# Fitting a helical minibinder to a pentapeptide repeat protein

This site on a pentapeptide repeat-containing protein from Oscillatoriales poses a problem of mixed chemistry. It is built mostly from loops, where glycines with exposed backbone lie among hydrophobic side chains and several arginines and lysines. A binder has to cover the greasy parts without leaving buried polar groups short of partners.

The starting design is a 64-residue minibinder with two helices joined by a loop. All structures and binding effects described here are predictions, and nothing has been measured.

Target sequence: MADTTHLAILKQGVSVWNHWRKQNPEIQPDFKSADLRSAMLRLSSLKGLNLSQADLRQADLKGADLWEANLKGADLTDADLRGANLWGADLSQTQTFGANFQGTILTGACLLDWRIDSQTNFNHVLCRFIYCQANQQERFPLDPEVSFAPGDFVRWVQTI

Starting binder sequence: MSKEELIIEALEEFIQRVIFNFKLFEELAEEDPEDVSEDSIEDFVKRLKEIYKEFIEDVKQILK

Computed backbone of the complex, before any changes:
């Protein structure tokens, strides 16, 4: 269950939320299963947060910092993630139908069982490798000295 | 492709990502200037640094 106090701060607006995060760096808000449908979260500081099973349908996450965020099982249907930083994020079991990942950083993300469709936009995604299992397990490409070349991630994701 | 051609391609993609992120940030600032703060500018700079770091790793891989 999401922490209602922190959720209320987030819903006051991104500048209020980002300022609060800067003033409270030791606090780890928990947004598990939060109702964030159509939330205005552009440029929000969400690094490392638990957003597992959150309802983020149609959320505006443009430019959000989701570095190592836990999004396991979240619903990102039609969310706008353009330019978001998802480095090392757990996107396992996410619903991403119609989501816009254009220009995101996805390096090191866990993509186990994530759901995509033909409307999911991966143009200009920066992704050097992903994990196929939780807890940064089963790197792909397997060789740690090898990475997706430009464009290879998009081709690879279309095969799953 | 030669190593030189691969590096040029990686550089071109890096430039496109930088341009995309600048245009996106400009769009966000025009739509809601109240969302632009010292913190959001710091986060934007951090994102550009990550894009640059990933470009450097691409070059290192090509030169191996």
């Amino acid at each position: 269950m999401a922490d209602t106090t922190h959720l209320a701060i987030l819903k006051q607006g991104v500048s209020v939320w980002n300022h609060w995060r800067k003033q409270n760096p030791e606090i780890q808000p928990d947004f598990k299963s939060a109702d964030l449908r159509s939330a205005m979260l552009r440029l929000s500081s969400l690094k490392g947060l638990n957003l597992s099973q959150a309802d983020l349908r149609q959320a505006d996450l443009k430019g959000a910092d989701l570095w190592e965020a836990n999004l396991k099982g979240a619903d990102l249907t039609d969310a706008d993630l353009r330019g978001a930083n998802l480095w090392g994020a757990d996107l396992s079991q996410t619903q991403t139908f119609g989501a816009n990942f254009q220009g995101t950083i996805l390096t090191g993300a866990c993509l186990l069982d994530w759901r995509i469709d033909s409307q999911t936009n991966f143009n200009h995604v920066l992704c050097r490798f992903i994990y196929c299992q939780a807890n940064q397990q089963e790197r792909f490409p397997l060789d740690p000295e090898v990475s997706f070349a430009p464009g290879d991630f998009v081709r690879w994701v279309q095969t799953i | 492709m030669s190593k030189e051609e691969l590096i040029i391609e990686a550089l071109e993609e890096f430039i496109q990502r930088v341009i995309f992120n600048f245009k996106l940030f400009e769009e966000l600032a025009e739509e809601d200037p109240e969302d632009v703060s010292e913190d959001s500018i710091e986060d934007f700079v951090k994102r550009l640094k990550e894009i640059y770091k990933e470009f450097i790793e691409d070059v290192k891989q090509i030169l191996k």

Each variant is made from, and compared with, the best design so far, called the working design.

## 1. Positions 34 and 40

Changing E to R at position 34 and S to E at position 40 is predicted to be tolerated, without benefit, so neither is kept. Loop residue 34 loses its faint contact with target S15, while residue 40 on helix 2 goes from grazing target L43 to grazing S15 and N18. Gains and losses elsewhere apparently cancel.

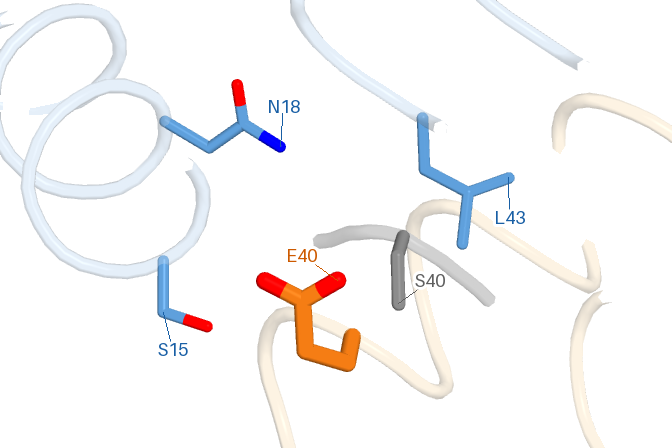
S to E at position 40, with the old side chain gray, the new one orange, and target S15, N18 and L43 blue. Dashes in these pictures mark polar contacts in a single prediction; only those that persist from model to model count as bonds in the text.

## 2. Position 45

V to L at position 45 leaves predicted affinity about the same, and valine stays. Neither side chain makes lasting contact with the target from this spot on helix 2.

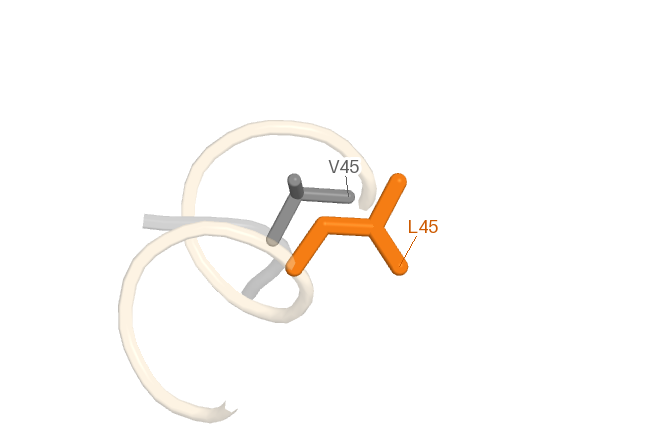
V to L at position 45, with no target residue near enough to draw.

## 3. Positions 17, 34, 35 and 54

This variant combines R to M at position 17, E to R at 34, D to P at 35 and E to D at 54. It comes out behind in the prediction and is dropped.

No reliable bound arrangement emerges. In the working design, binder R17 hydrogen bonds to the backbone of target V125, and binder E54 pairs with target R128. Methionine cannot replace that hydrogen bond and aspartate has less reach, but no single substitution can be blamed.

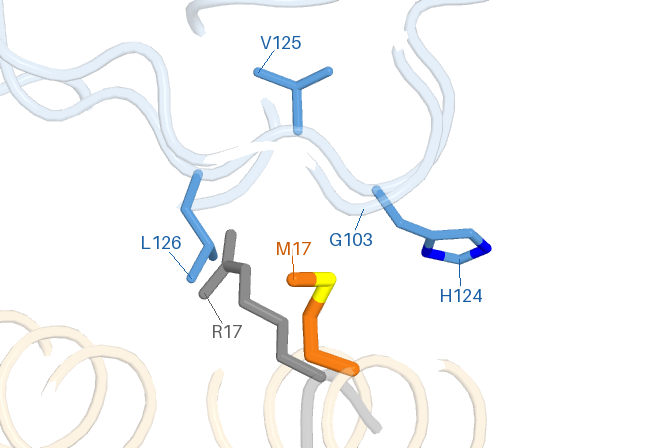
R to M at position 17, near target H124, V125 and L126.

## 4. Positions 28 and 31

Together, L to Q at position 28 and E to P at position 31 are predicted to be harmful, and both are discarded. On helix 1, binder L28 originally rests against target R42, L43 and K62, and binder E31 forms a salt bridge with that arginine. The variant cannot be placed with confidence, perhaps because it sacrifices hydrophobic packing and a charge pair while adding a helix-breaking proline.

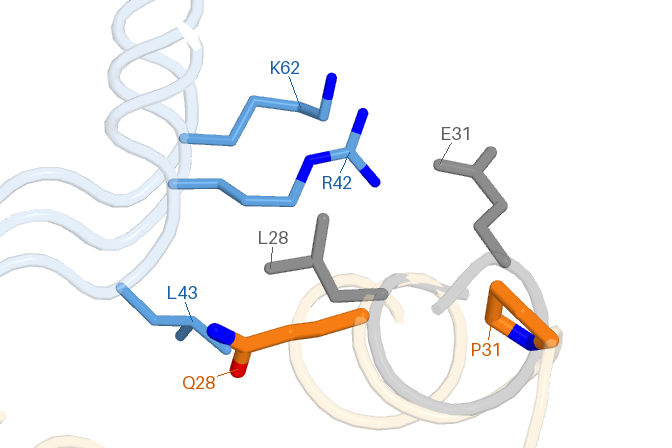
L to Q at position 28 and E to P at 31, overlaid on the earlier design's pose beside target R42, L43 and K62.

## 5. Position 50

With E to I at position 50, predicted affinity is higher. The glutamate on helix 2 only brushes target I105, whereas isoleucine packs against both W67 and I105, probably a better match for this hydrophobic patch. Nearby, binder E54 trades its salt bridge with target R128 for a hydrogen bond to T107. The substitution joins the working design.

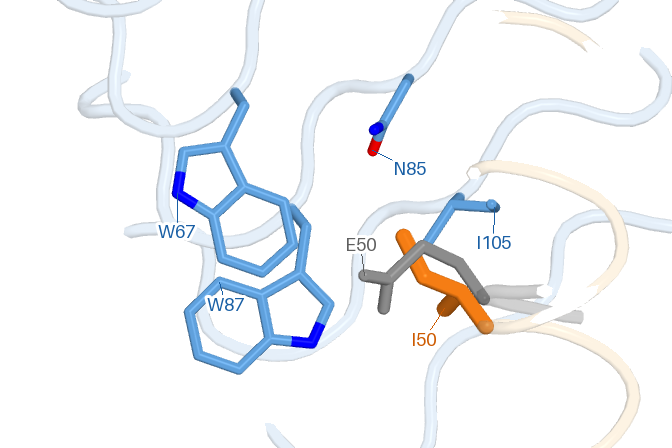
E to I at position 50, with target W67, N85, W87 and I105.

## 6. Position 20

F to R at position 20 is predicted to be severely damaging, so phenylalanine stays. From helix 1, its ring lies against target R82, Q102 and G103. The variant has no dependable docked structure. A likely reason is that arginine removes a flat nonpolar surface and brings positive charge toward target R82.

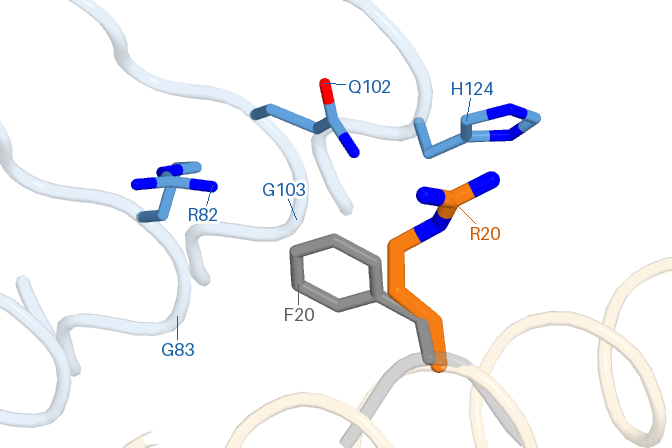
F to R at position 20, among target R82, G83, Q102 and G103.

## 7. Position 16

The predicted effect of Q to Y at position 16 is positive, and it is carried forward. Glutamine has no consistent partner, but tyrosine reaches from helix 1 to pack against target H124 and hydrogen bond to Q102. A ring with a polar tip seems well suited to serving both neighbours.

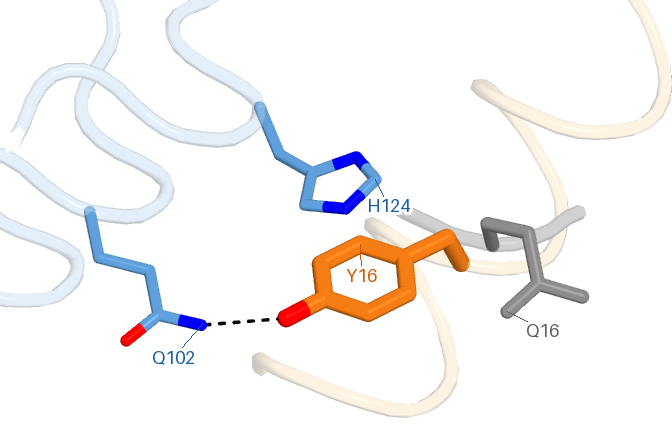
Q to Y at position 16, beside target Q102 and H124.

## 8. Position 61

Q to E at position 61 comes out ahead in the prediction and is kept. Near the end of helix 2, glutamine leans on target V146. Glutamate instead forms a salt bridge with target R128 and hydrogen bonds to the backbone and side chain of S147. Since size hardly changes, the carboxylate's fit to these donors probably explains the gain.

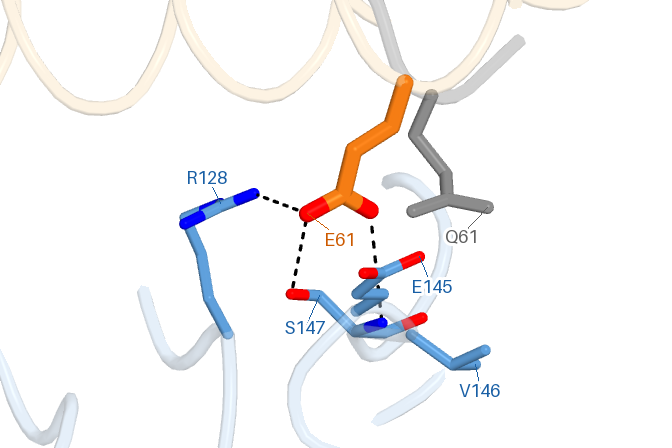
Q to E at position 61, with target R128, V146 and S147.

## 9. Positions 9, 34, 42 and 51

The substitutions are E to R at position 9, E to D at 34, E to A at 42 and I to A at 51. Predicted affinity is much lower, and none is retained.

Binder residue 9 goes from pairing with target R155 to facing it with the same charge. Residue 42 loses its salt bridge to target K22, and alanine at 51 gives up most of isoleucine's packing against target I105 and L126. Any of these could contribute, while residue 34 remains peripheral.

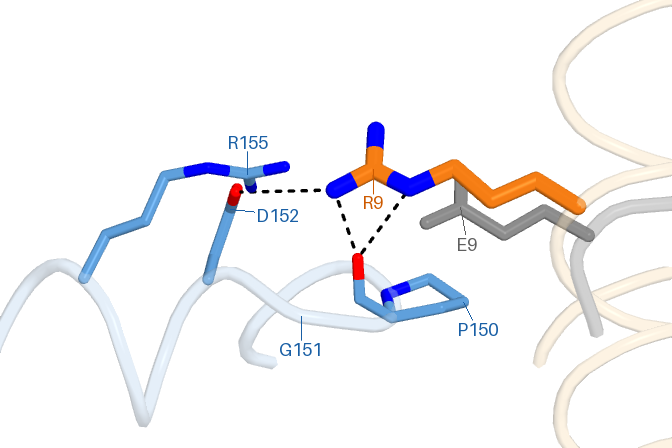
E to R at position 9, near target P150 and R155.

## 10. Positions 13, 17, 20 and 57

Here E to K at position 13 accompanies R to L at 17, F to W at 20 and E to L at 57. The predicted effect is strongly negative, so the working design stands.

Binder residues 13 and 17 lose their hydrogen bonds to the target's H124 and V125 segment. Packing largely survives: tryptophan covers phenylalanine's old patch, and the leucines still meet target L126 and R128. This points toward lost polar contacts, although tryptophan's bulk could also matter.

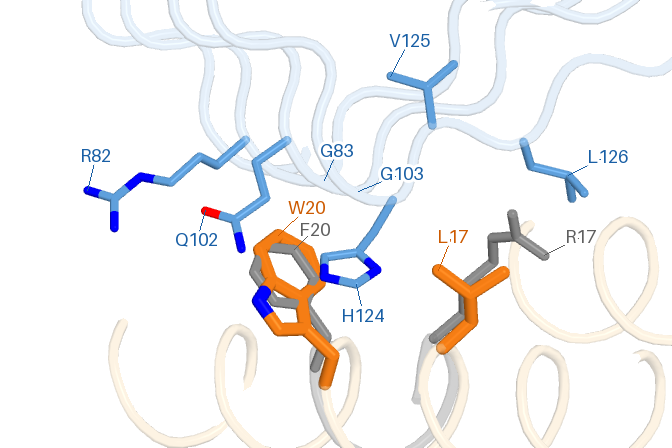
F to W at position 20 and R to L at 17, with target R82, Q102, H124, V125 and L126.

## 11. Position 16

Y to E at position 16 lowers predicted affinity, and tyrosine remains. Glutamate still touches target H124, but the hydrogen bond to target Q102 disappears, as does the one from binder E13 to target H124. Simply reaching the histidine appears to be insufficient.

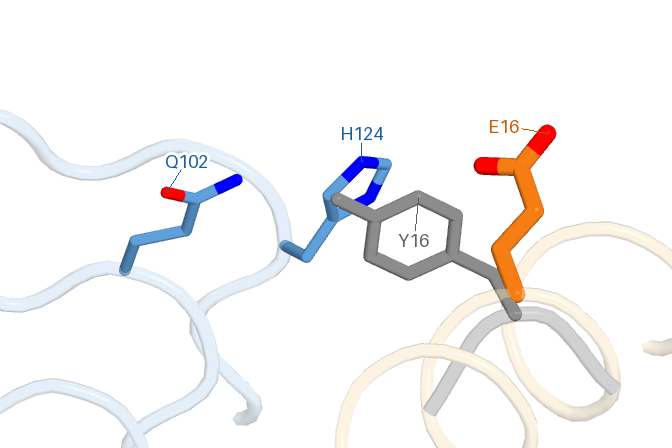
Y to E at position 16, beside target Q102 and H124.

## 12. Position 31

E to R at position 31 comes out far behind in the prediction and is rejected. The salt bridge to target R42 gives way to a glancing contact. Binder D35 also loses its pairing with that arginine, though binder D32 gains one. Reversing a charge beside this basic target residue is the likely cost.

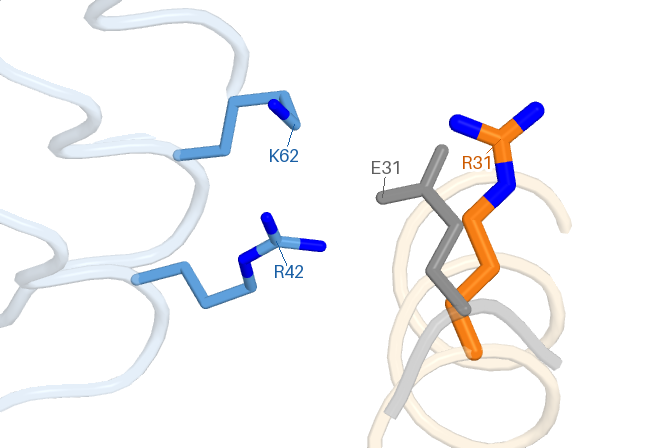
E to R at position 31, near target R42 and K62.

## 13. Positions 9, 34, 47 and 50

Combining E to I at position 9, E to Y at 34, R to S at 47 and I to R at 50 is predicted to be harmless but no better, so the set is not adopted.

Serine at 47 gives up arginine's hydrogen bonds to the backbone of target G63 and G83, bonding to N85 instead. Arginine at 50 lies along target W67, W87 and I105, which may compensate. Residue 9 keeps its contact with target P150 but loses the R155 salt bridge, and residue 34 stays marginal.

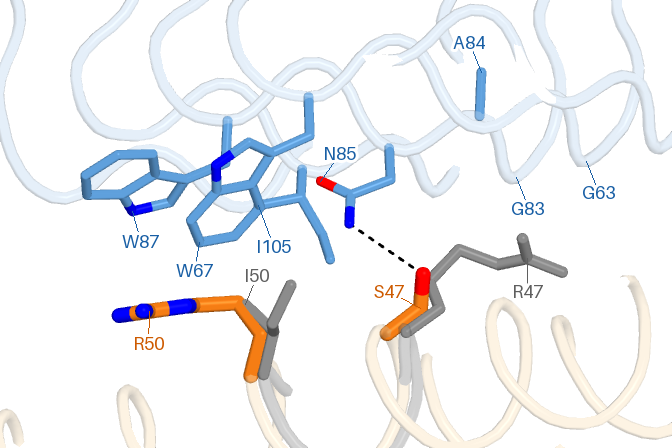
R to S at position 47 and I to R at 50, with target G63, W67, G83, N85, W87 and I105.

## 14. Positions 39 and 58

D to K at position 39 with D to T at position 58 is predicted to be advantageous, and both enter the working design. Each aspartate on helix 2 surrenders a salt bridge, to target K22 and R128 respectively. In exchange, lysine packs against target N18 and S45, and threonine against P150. The contacts do not clearly explain why this trade pays.

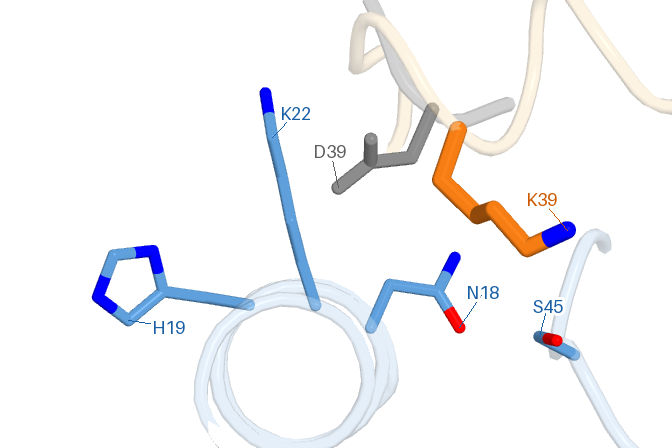
D to K at position 39, among target N18, H19, K22 and S45.

## 15. Positions 9, 10, 50 and 58

This variant carries E to Y at position 9, A to Q at 10, I to Y at 50 and T to Q at 58. It is predicted to be very harmful and is set aside.

Tyrosine at 50 engages target W87 in place of W67, and binder K46 loses its contacts with target D65 and W67. Residue 58 shifts from target P150 to R128, while contacts at 9 and 10 change little. The larger ring at 50 may displace helix 2, but its effect is not isolated.

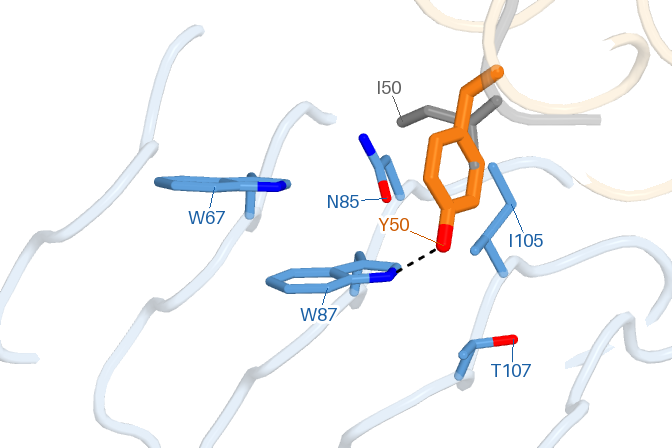
I to Y at position 50, with target W67, W87 and I105.

## 16. Position 61

For E to H at position 61, the predicted effect is negative, so glutamate stays. Histidine packs against target V146 and S147 and keeps the backbone hydrogen bond, but loses both the salt bridge to R128 and the bond to the serine side chain. As with glutamine, a largely neutral residue seems a poorer partner here.

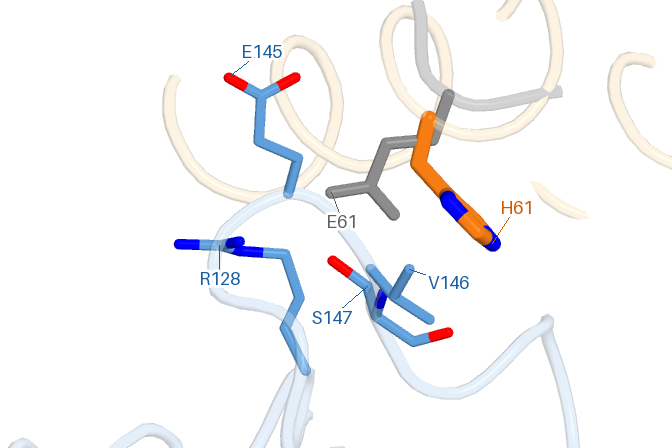
E to H at position 61, with target R128, V146 and S147.

## 17. Positions 21, 27, 35 and 64

N to Q at position 21, E to D at 27, D to L at 35 and K to R at 64 are jointly predicted to be helpful. All are carried forward.

The longer amide at 21 reaches the backbone of target G83, and leucine in the binder's loop adds target L43 to existing contacts with V14 and R42. Residue 64 swaps a salt bridge with target E145 for a hydrogen bond to its backbone, while residue 27 remains unengaged. Credit cannot be divided among them.

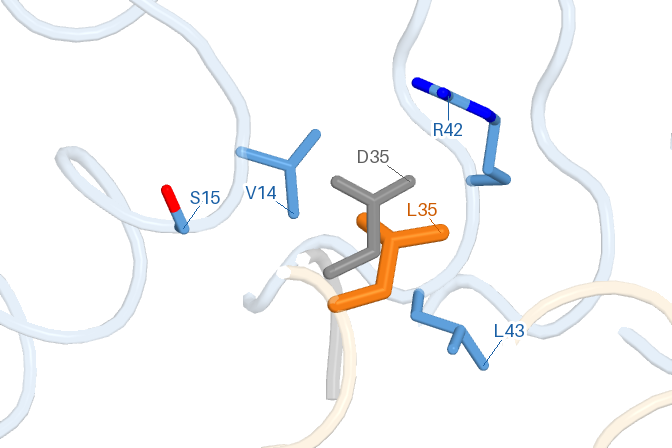
D to L at position 35, near target V14, R42 and L43.

## 18. Position 34

E to Y at position 34 comes out level in the prediction and is not kept. Both side chains merely skim target S15, so the ring seems to find little to bury from this loop position.

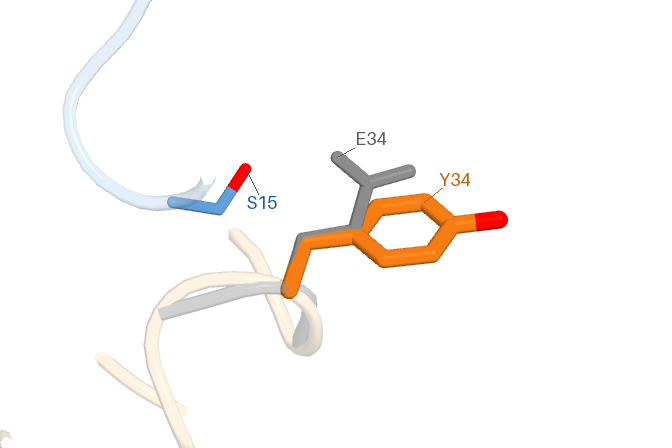
E to Y at position 34, beside target S15.

## 19. Position 46

K to S at position 46 is predicted to be tolerated, with no gain, and lysine stays. Serine on helix 2 loses the salt bridge to target D65 and the packing against W67, but also removes a positive charge from beside target K47. These effects may offset each other.

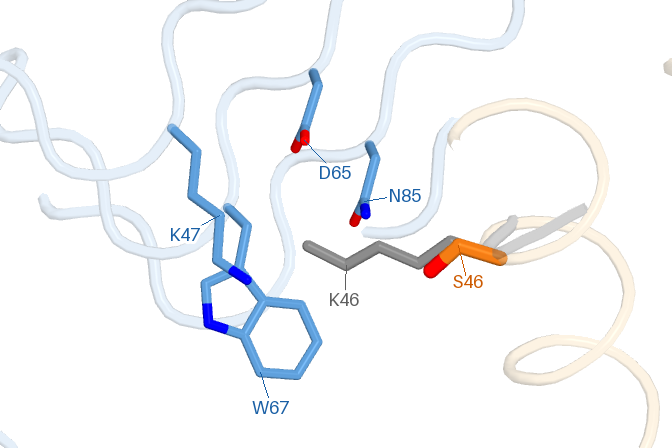
K to S at position 46, with target K47, D65 and W67.

## The resulting design

Variant 17 is the best overall, with much higher predicted affinity than the start and a confidently modelled interface. It accumulates the substitutions of variants 5, 7, 8, 14 and 17, giving binder Y16, Q21, D27, L35, K39, I50, T58, E61 and R64.

Final binder sequence: MSKEELIIEALEEFIYRVIFQFKLFEDLAEEDPELVSEKSIEDFVKRLKIIYKEFIETVKEILR

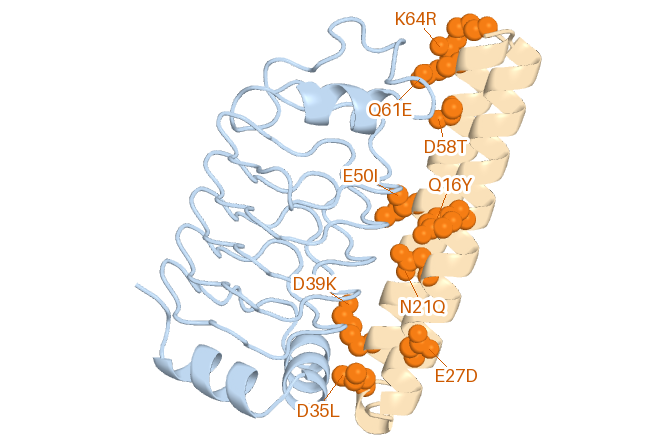
The final complex, with the target pale blue, the binder pale orange, and side chains that differ from the start as orange spheres.

## What this target wants from a binder

On helix 1, the predictions favor phenylalanine at position 20, covering target R82, G83, Q102 and G103, and tyrosine at 16, spanning target Q102 and H124. On helix 2, they favor isoleucine at 50 against target W67 and I105, although arginine is tolerated there in one combination. Acidic side chains are preferred at 31 and 61, near target R42 and R128.

Evidence from grouped substitutions is less certain. It supports keeping the hydrogen bonds of binder E13, R17 and Q21, along with hydrophobic packing from binder L28, L35 and I51. Binder positions 34, 45 and 46 accept the single substitutions tried.

The predictions argue most clearly against arginine at 20 or 31, followed by glutamate at 16 and histidine at 61. They do not reward every salt bridge, since those at binder positions 39, 46 and 58 appear dispensable, so each charge is best judged against its whole neighbourhood on the target.